Student: How does a minibinder grip a largely helical surface where greasy and aromatic side chains lie among charged ones? The target is a winged helix-turn-helix transcriptional regulator from Sphaerochaeta.

Target: MQSEPTTKEFSILSYIEQNSDATQRELSEHVGVSLGMINILLKRLVKKGFVKIERLQSNSVKYFLTPQGIASKLERTYGYIVRTYRELETYKERVGMVAQQIAKKYTVETVYFFGPNDEFAAMISAFIRLDSSEGPEIKIIHEEKDLLEYSKKVPILIWDHEYAEALEGSGYSWMNIMQSLDV

Starting binder: SLNKNPAQRRMLVNVLIYHIMYKLEKNPKKKQEIKKKGIEKAEKYMEIVKDTDFDLYSLMKDFKRILEMQP

Backbone model:
Amino acid sequence: MQSEPTTKEFSILSYIEQNSDATQRELSEHVGVSLGMINILLKRLVKKGFVKIERLQSNSVKYFLTPQGIASKLERTYGYIVRTYRELETYKERVGMVAQQIAKKYTVETVYFFGPNDEFAAMISAFIRLDSSEGPEIKIIHEEKDLLEYSKKVPILIWDHEYAEALEGSGYSWMNIMQSLDV
Amino acid sequence: SLNKNPAQRRMLVNVLIYHIMYKLEKNPKKKQEIKKKGIEKAEKYMEIVKDTDFDLYSLMKDFKRILEMQP
């Protein structure tokens, strides 16, 4: 397996794929490194066989991804998919078990997560879609008003401690799933 | 992560889920439905981010291509 492009190399590959006539100055601005560093990184990518330089009659230069460069870029992207899957598996048992424990203890059919509409909210939503288990219905909310008619004695699940104070101000109890899962 | 914007990281997870669902689904007809939905979602997000996050645009294009390569 060929070496995976670094973060800066991936950024260069991404840019030239969409902008084959990119100058090294444009690459420097996009990647956030010096012109000298761009030159070094481009030479490395050419030596790796990921980038090809085409010199035109007008002395202009174009950069192209080779088939190897495209494959290497997609391998890194696939690695990101695999890591995301592993993160979902790590949370799957914890989220399901905690929700089931609350539903059983408090005799409720719905368990709520309350917090920002961020990456973790998306991961919990993904877990719900992937999990066809017999557990309680899990709902993700971002506003307290969505808890209308829910017992204030039932803990609301949070993942961002900043949301604990809002719940306490409204008389709800809470449980931070990140604290009970990390030791 | 490619950036620190929570909304953009949310978009990423919302596309990545289709790759995972495709891998886990055993029904061939449902696999094709998941593939189609994942491609459409990636294309939608490519349009949203094309002028604001070049690296995320390219990553979404990669996700689309990886799904398109699936049987």

Tutor: It has to cover the nonpolar patches without stranding a charge. The binder starts with helices 1 and 3 against the target. All structures and binding outcomes here are predictions, with no measurements behind them. Each mutant is made from, and compared with, the best design so far, the incumbent.

Student: What do the binder swaps R9->M and Y57->F do?

Tutor: Computed binding goes down. In helix 1, position 9 trades a salt bridge with target E119 for contact with V183, while F57 in helix 3 still touches target Q18. The lost charge pair may be the cost, though neither swap is isolated.

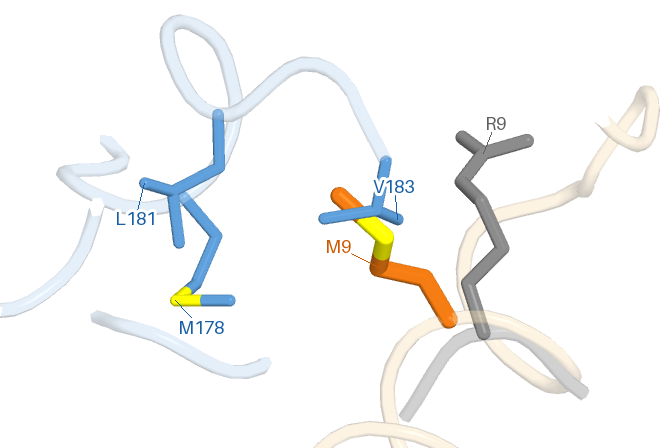
R9->M beside target M178, L181 and V183, with the old side chain gray (overlaid on the new pose), the new one orange and target residues blue. Each close-up shows one of several predicted models, with close polar atoms joined by dashes; the text counts only contacts that most of the models share.

Student: And L59->A?

Tutor: Predicted affinity is lower. The helix 3 leucine rests on target T77, and alanine seems too short to reach it. Binder L12 also leaves target Y80.

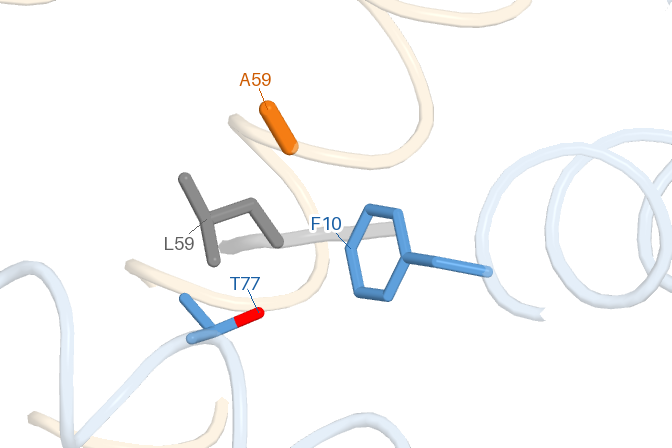
L59->A with target F10 and T77.

Student: What about R9->F with I20->E?

Tutor: The pair is predicted to be damaging, and the binder cannot be placed reliably. R9 can no longer pair with target E119, and a carboxylate replaces the helix 1 isoleucine that lies against target Y85 and L130. Either could be responsible.

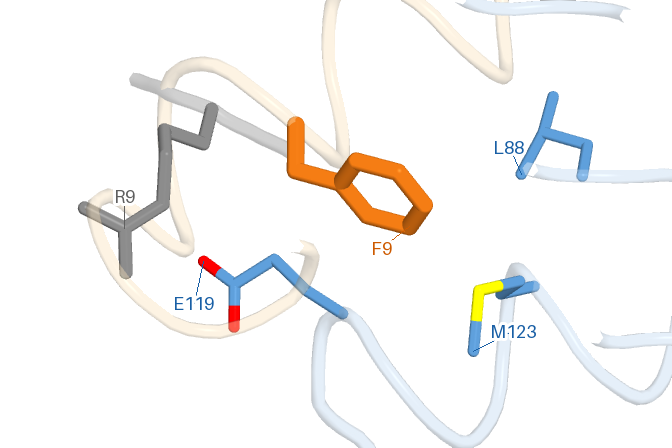
R9->F with target L88, E119 and M123.

Student: How does F63->N fare?

Tutor: It is predicted to be tolerated, with no real change, so the incumbent stays. The helix 3 ring covers target T77, Y80 and I81, whereas asparagine only grazes T77 and I81. New helix 1 contacts with target E119, A122 and M123 might compensate.

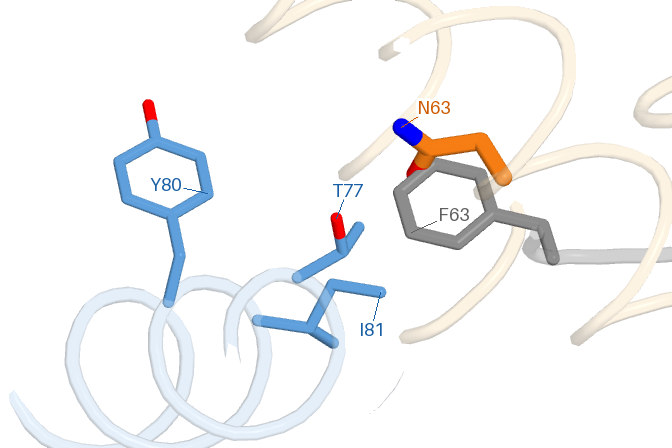
F63->N with target T77, Y80 and I81.

Student: Suppose we combine L59->Y and F63->Y?

Tutor: Predicted binding is weaker. Both tyrosines touch target T77, but position 63 loses target Y80, and binder L12 and H19 lose target Y80 and I81. The added bulk may disturb how helix 1 sits.

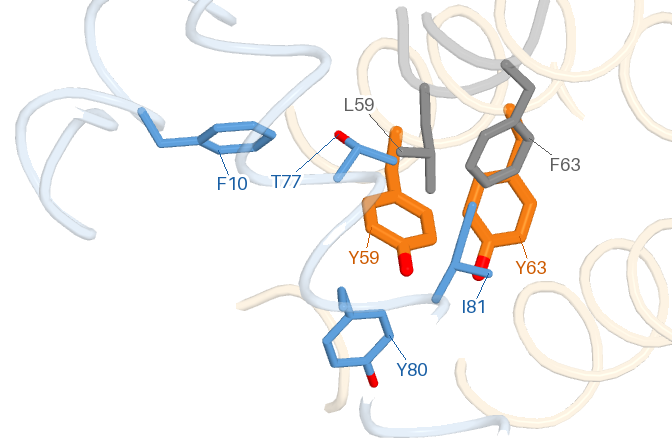
L59->Y and F63->Y with target F10, T77, Y80 and I81.

Student: H19->E together with F54->P?

Tutor: Computed binding goes down sharply, leaving no trustworthy structure. In the incumbent, H19 meets target I81, and F54 meets target S14, Y15, Q18 and H30. Charge beside a greasy residue and proline in a helix are both plausible causes.

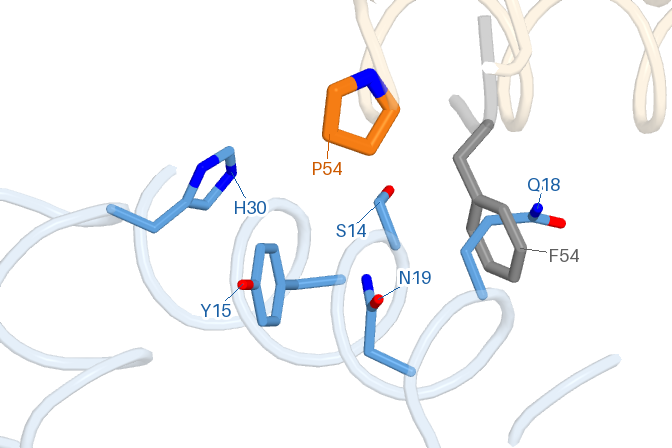
F54->P with target S14, Y15, Q18, N19 and H30.

Student: What happens with P6->D and I17->L?

Tutor: Predicted affinity is lower, and the binder's placement is uncertain. In helix 1, P6 skims target E119, while I17 sits on target A126 and L130. Aspartate might repel that glutamate, or leucine's shape might fit poorly.

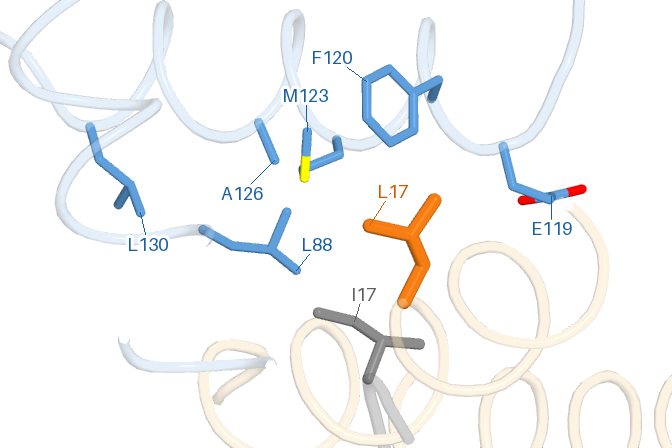
I17->L with target L88, E119, F120, M123, A126 and L130.

Student: And I66->A?

Tutor: That is predicted to be severely damaging, with no dependable complex. This helix 3 isoleucine nestles among target L74, T77 and Y78. As the swap comes alone, I infer that filling this nonpolar patch matters greatly.

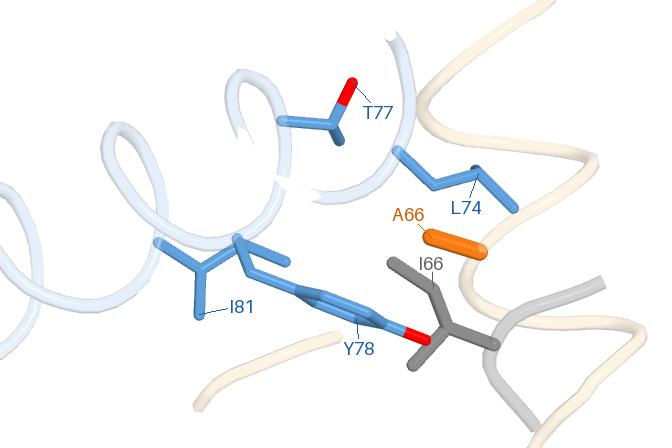
I66->A with target L74, T77, Y78 and I81.

Student: What of F54->I plus D62->N?

Tutor: Predicted binding is weaker, and the binder shifts. I54 keeps target Y15 and Q18 but gives up S14 and H30. Also in helix 3, N62 retains the hydrogen bond to target T77 but loses the salt bridge to K73, a loss that may outweigh relieving repulsion from target E17.

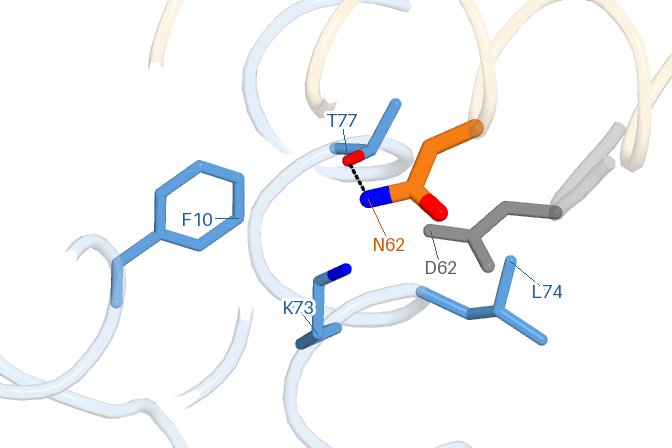
D62->N with target F10, K73, L74 and T77.

Student: How about L16->F and F63->H?

Tutor: Computed binding goes down, and the arrangement is doubtful. L16, in helix 1, lies on target Y80, I81 and T84, sharing Y80 and I81 with binder F63. A larger ring at 16 could crowd that patch, but the swaps cannot be separated.

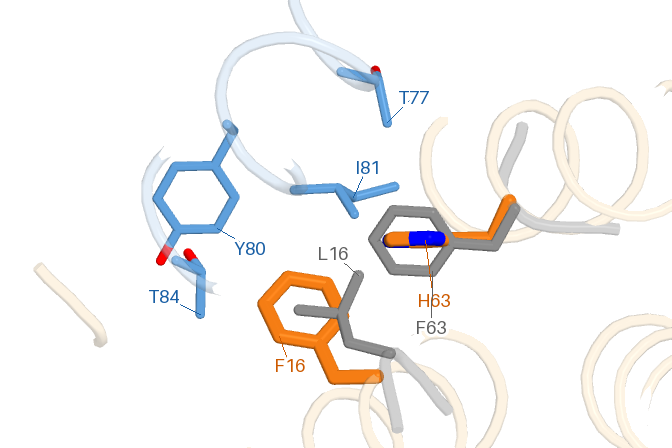
L16->F and F63->H with target T77, Y80, I81 and T84.

Student: R10->E with D55->N?

Tutor: Predicted affinity is lower, without a credible structure to inspect. R10 in helix 1 hydrogen-bonds to target N117, and D55 in helix 3 to target S11 and H30. Glutamate may be unwelcome near acidic target D118 and E119, and asparagine may accept hydrogen bonds less well.

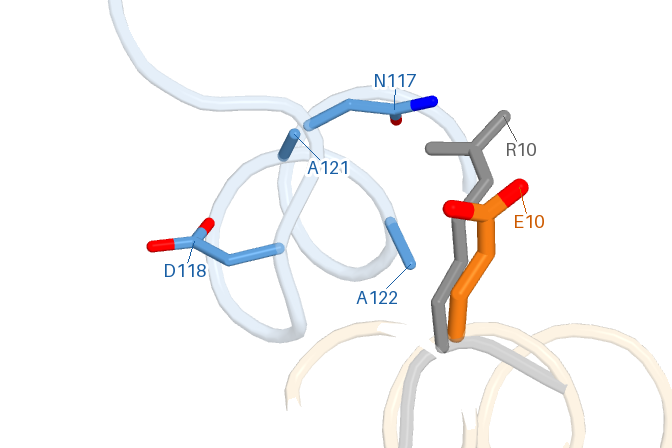
R10->E, overlaid on the incumbent's pose, with target N117, D118, A121 and A122.

Student: What does R65->T do?

Tutor: Computed binding is essentially unchanged, and the swap is not kept. The helix 3 arginine pairs with target E17 but sits near positive K73. Threonine drops both interactions and touches target L74, so the effects may cancel.

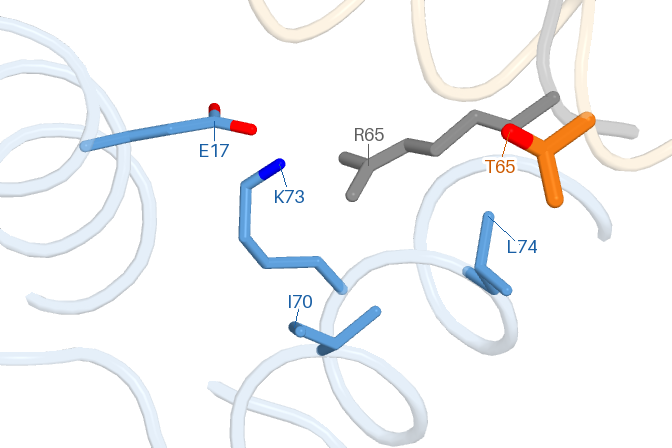
R65->T with target E17, I70, K73 and L74.

Student: And F54->Y with F63->Q?

Tutor: This mutant is predicted to be damaging. Y54 keeps the same target partners, while Q63 merely brushes target T77. Since asparagine at 63 is tolerated, losing that ring is no clear explanation.

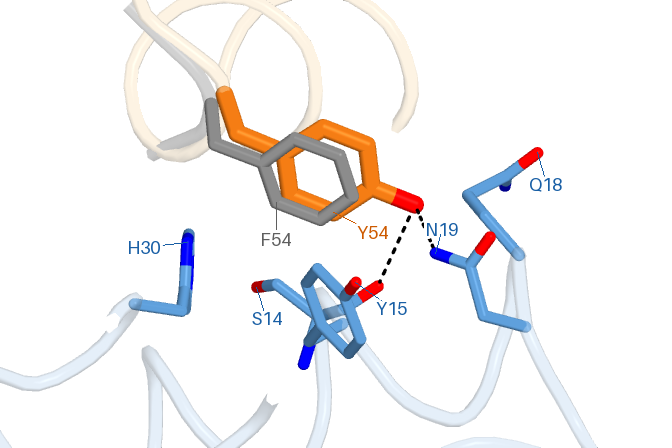
F54->Y, with the old binder overlaid on the new pose, beside target S14, Y15, Q18, N19 and H30.

Student: What about R9->S alongside I66->A?

Tutor: Predicted binding is far weaker, and the complex is unresolved. Serine cannot form R9's salt bridge with target E119, but trimming I66 away from target L74, T77 and Y78 does comparable harm alone.

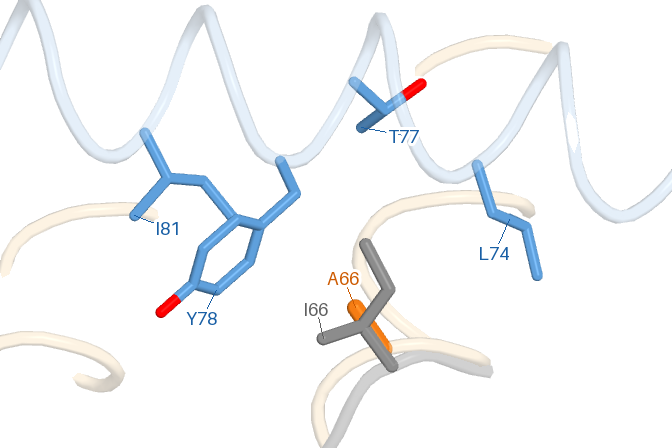
I66->A, overlaid on the incumbent's pose, with target L74, T77, Y78 and I81.

Student: How do I20->W and D62->Y fare?

Tutor: Computed binding goes down. W20 leaves target L130, keeps Y85 and reaches L88, E89, K92 and M123, with a hydrogen bond to E89. Y62, however, loses the salt bridge to target K73 and the hydrogen bond to T77. The binder shifts, and D55's bond to target H30 breaks. Those losses may outweigh the wider coverage.

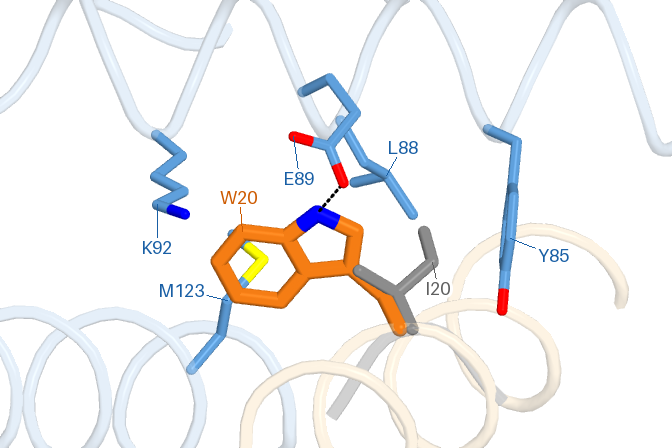
I20->W, with the old binder overlaid on the new pose, beside target Y85, L88, E89, K92 and M123.

Student: And N14->S with I20->F?

Tutor: Predicted affinity is much higher, and both swaps enter the new incumbent. In helix 1, N14 hardly reaches target A122, whereas serine hydrogen-bonds to target E119. F20 exchanges target L130 for L88, E89 and F127 while keeping Y85, and binder R9 gains a salt bridge with target E87. An aromatic ring plausibly suits that largely nonpolar patch, but the credit cannot be divided.

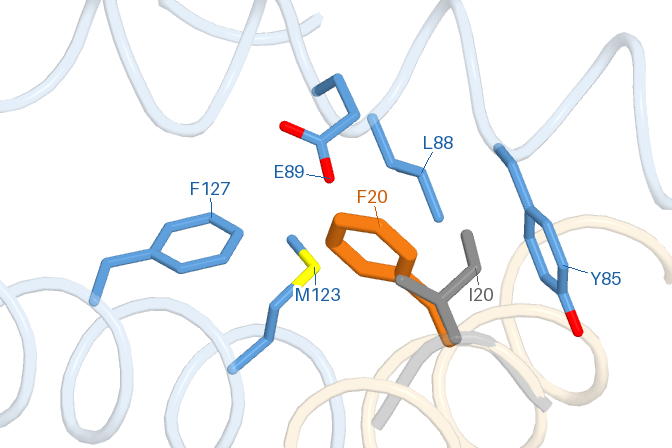
I20->F, with the old binder overlaid on the new pose, beside target Y85, L88, E89, M123 and F127.

Student: What does F54->I do on this incumbent?

Tutor: It is predicted to be advantageous and is carried forward. Isoleucine holds target Y15 and Q18 but releases N19 and H30, and binder R9 loses target E87, so the contacts do not explain the gain. The result casts suspicion on D62->N in the earlier pair, although the background differs.

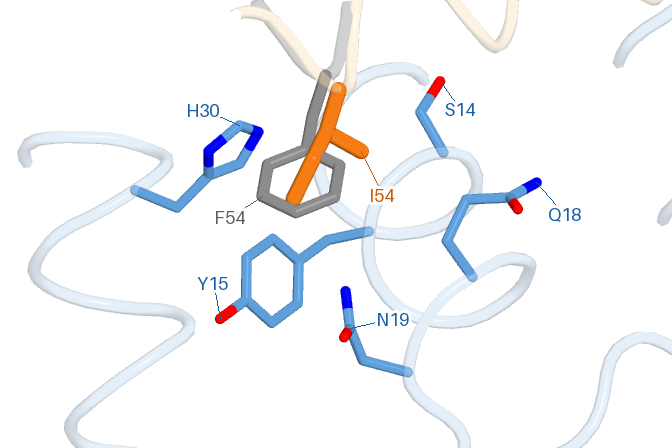
F54->I with target S14, Y15, Q18, N19 and H30.

Student: Which design is best overall?

Tutor: The one carrying N14->S, I20->F and F54->I. Its predicted binding is far stronger than the start's, and its interface is modelled with confidence.

Final binder: SLNKNPAQRRMLVSVLIYHFMYKLEKNPKKKQEIKKKGIEKAEKYMEIVKDTDIDLYSLMKDFKRILEMQP

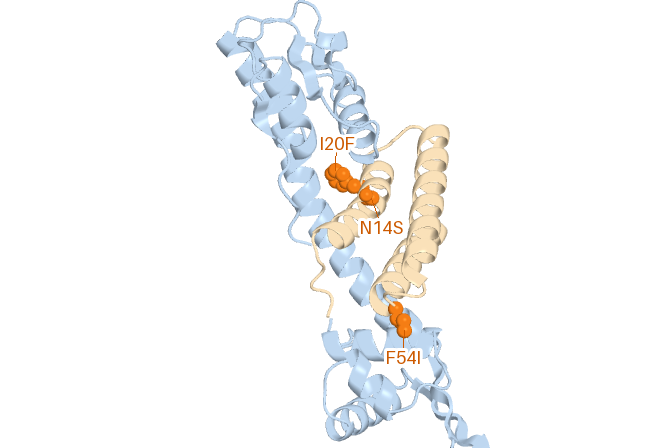
The final complex, with the target pale blue, the binder pale orange and side chains that differ from the start as orange spheres.

Student: So what does this target want from a binder?

Tutor: The predictions favor substantial nonpolar side chains on helix 3: I66 against target L74, T77 and Y78, L59 against T77, and isoleucine over phenylalanine at 54, beside Y15 and Q18. On helix 1, they favor the combination of aromatic F20, among target Y85, L88 and F127, and small, polar S14, bonded to target E119.

On evidence from paired swaps only, they also favor keeping nonpolar L16 and I17, acidic D62 by target K73, and D55 by target S11 and H30. Binder positions 63 and 65 have some latitude, accepting asparagine and threonine respectively. The clearest thing to avoid is alanine at 66 or 59. Proline at 54 and new acids along helix 1 look risky too, though none appears alone.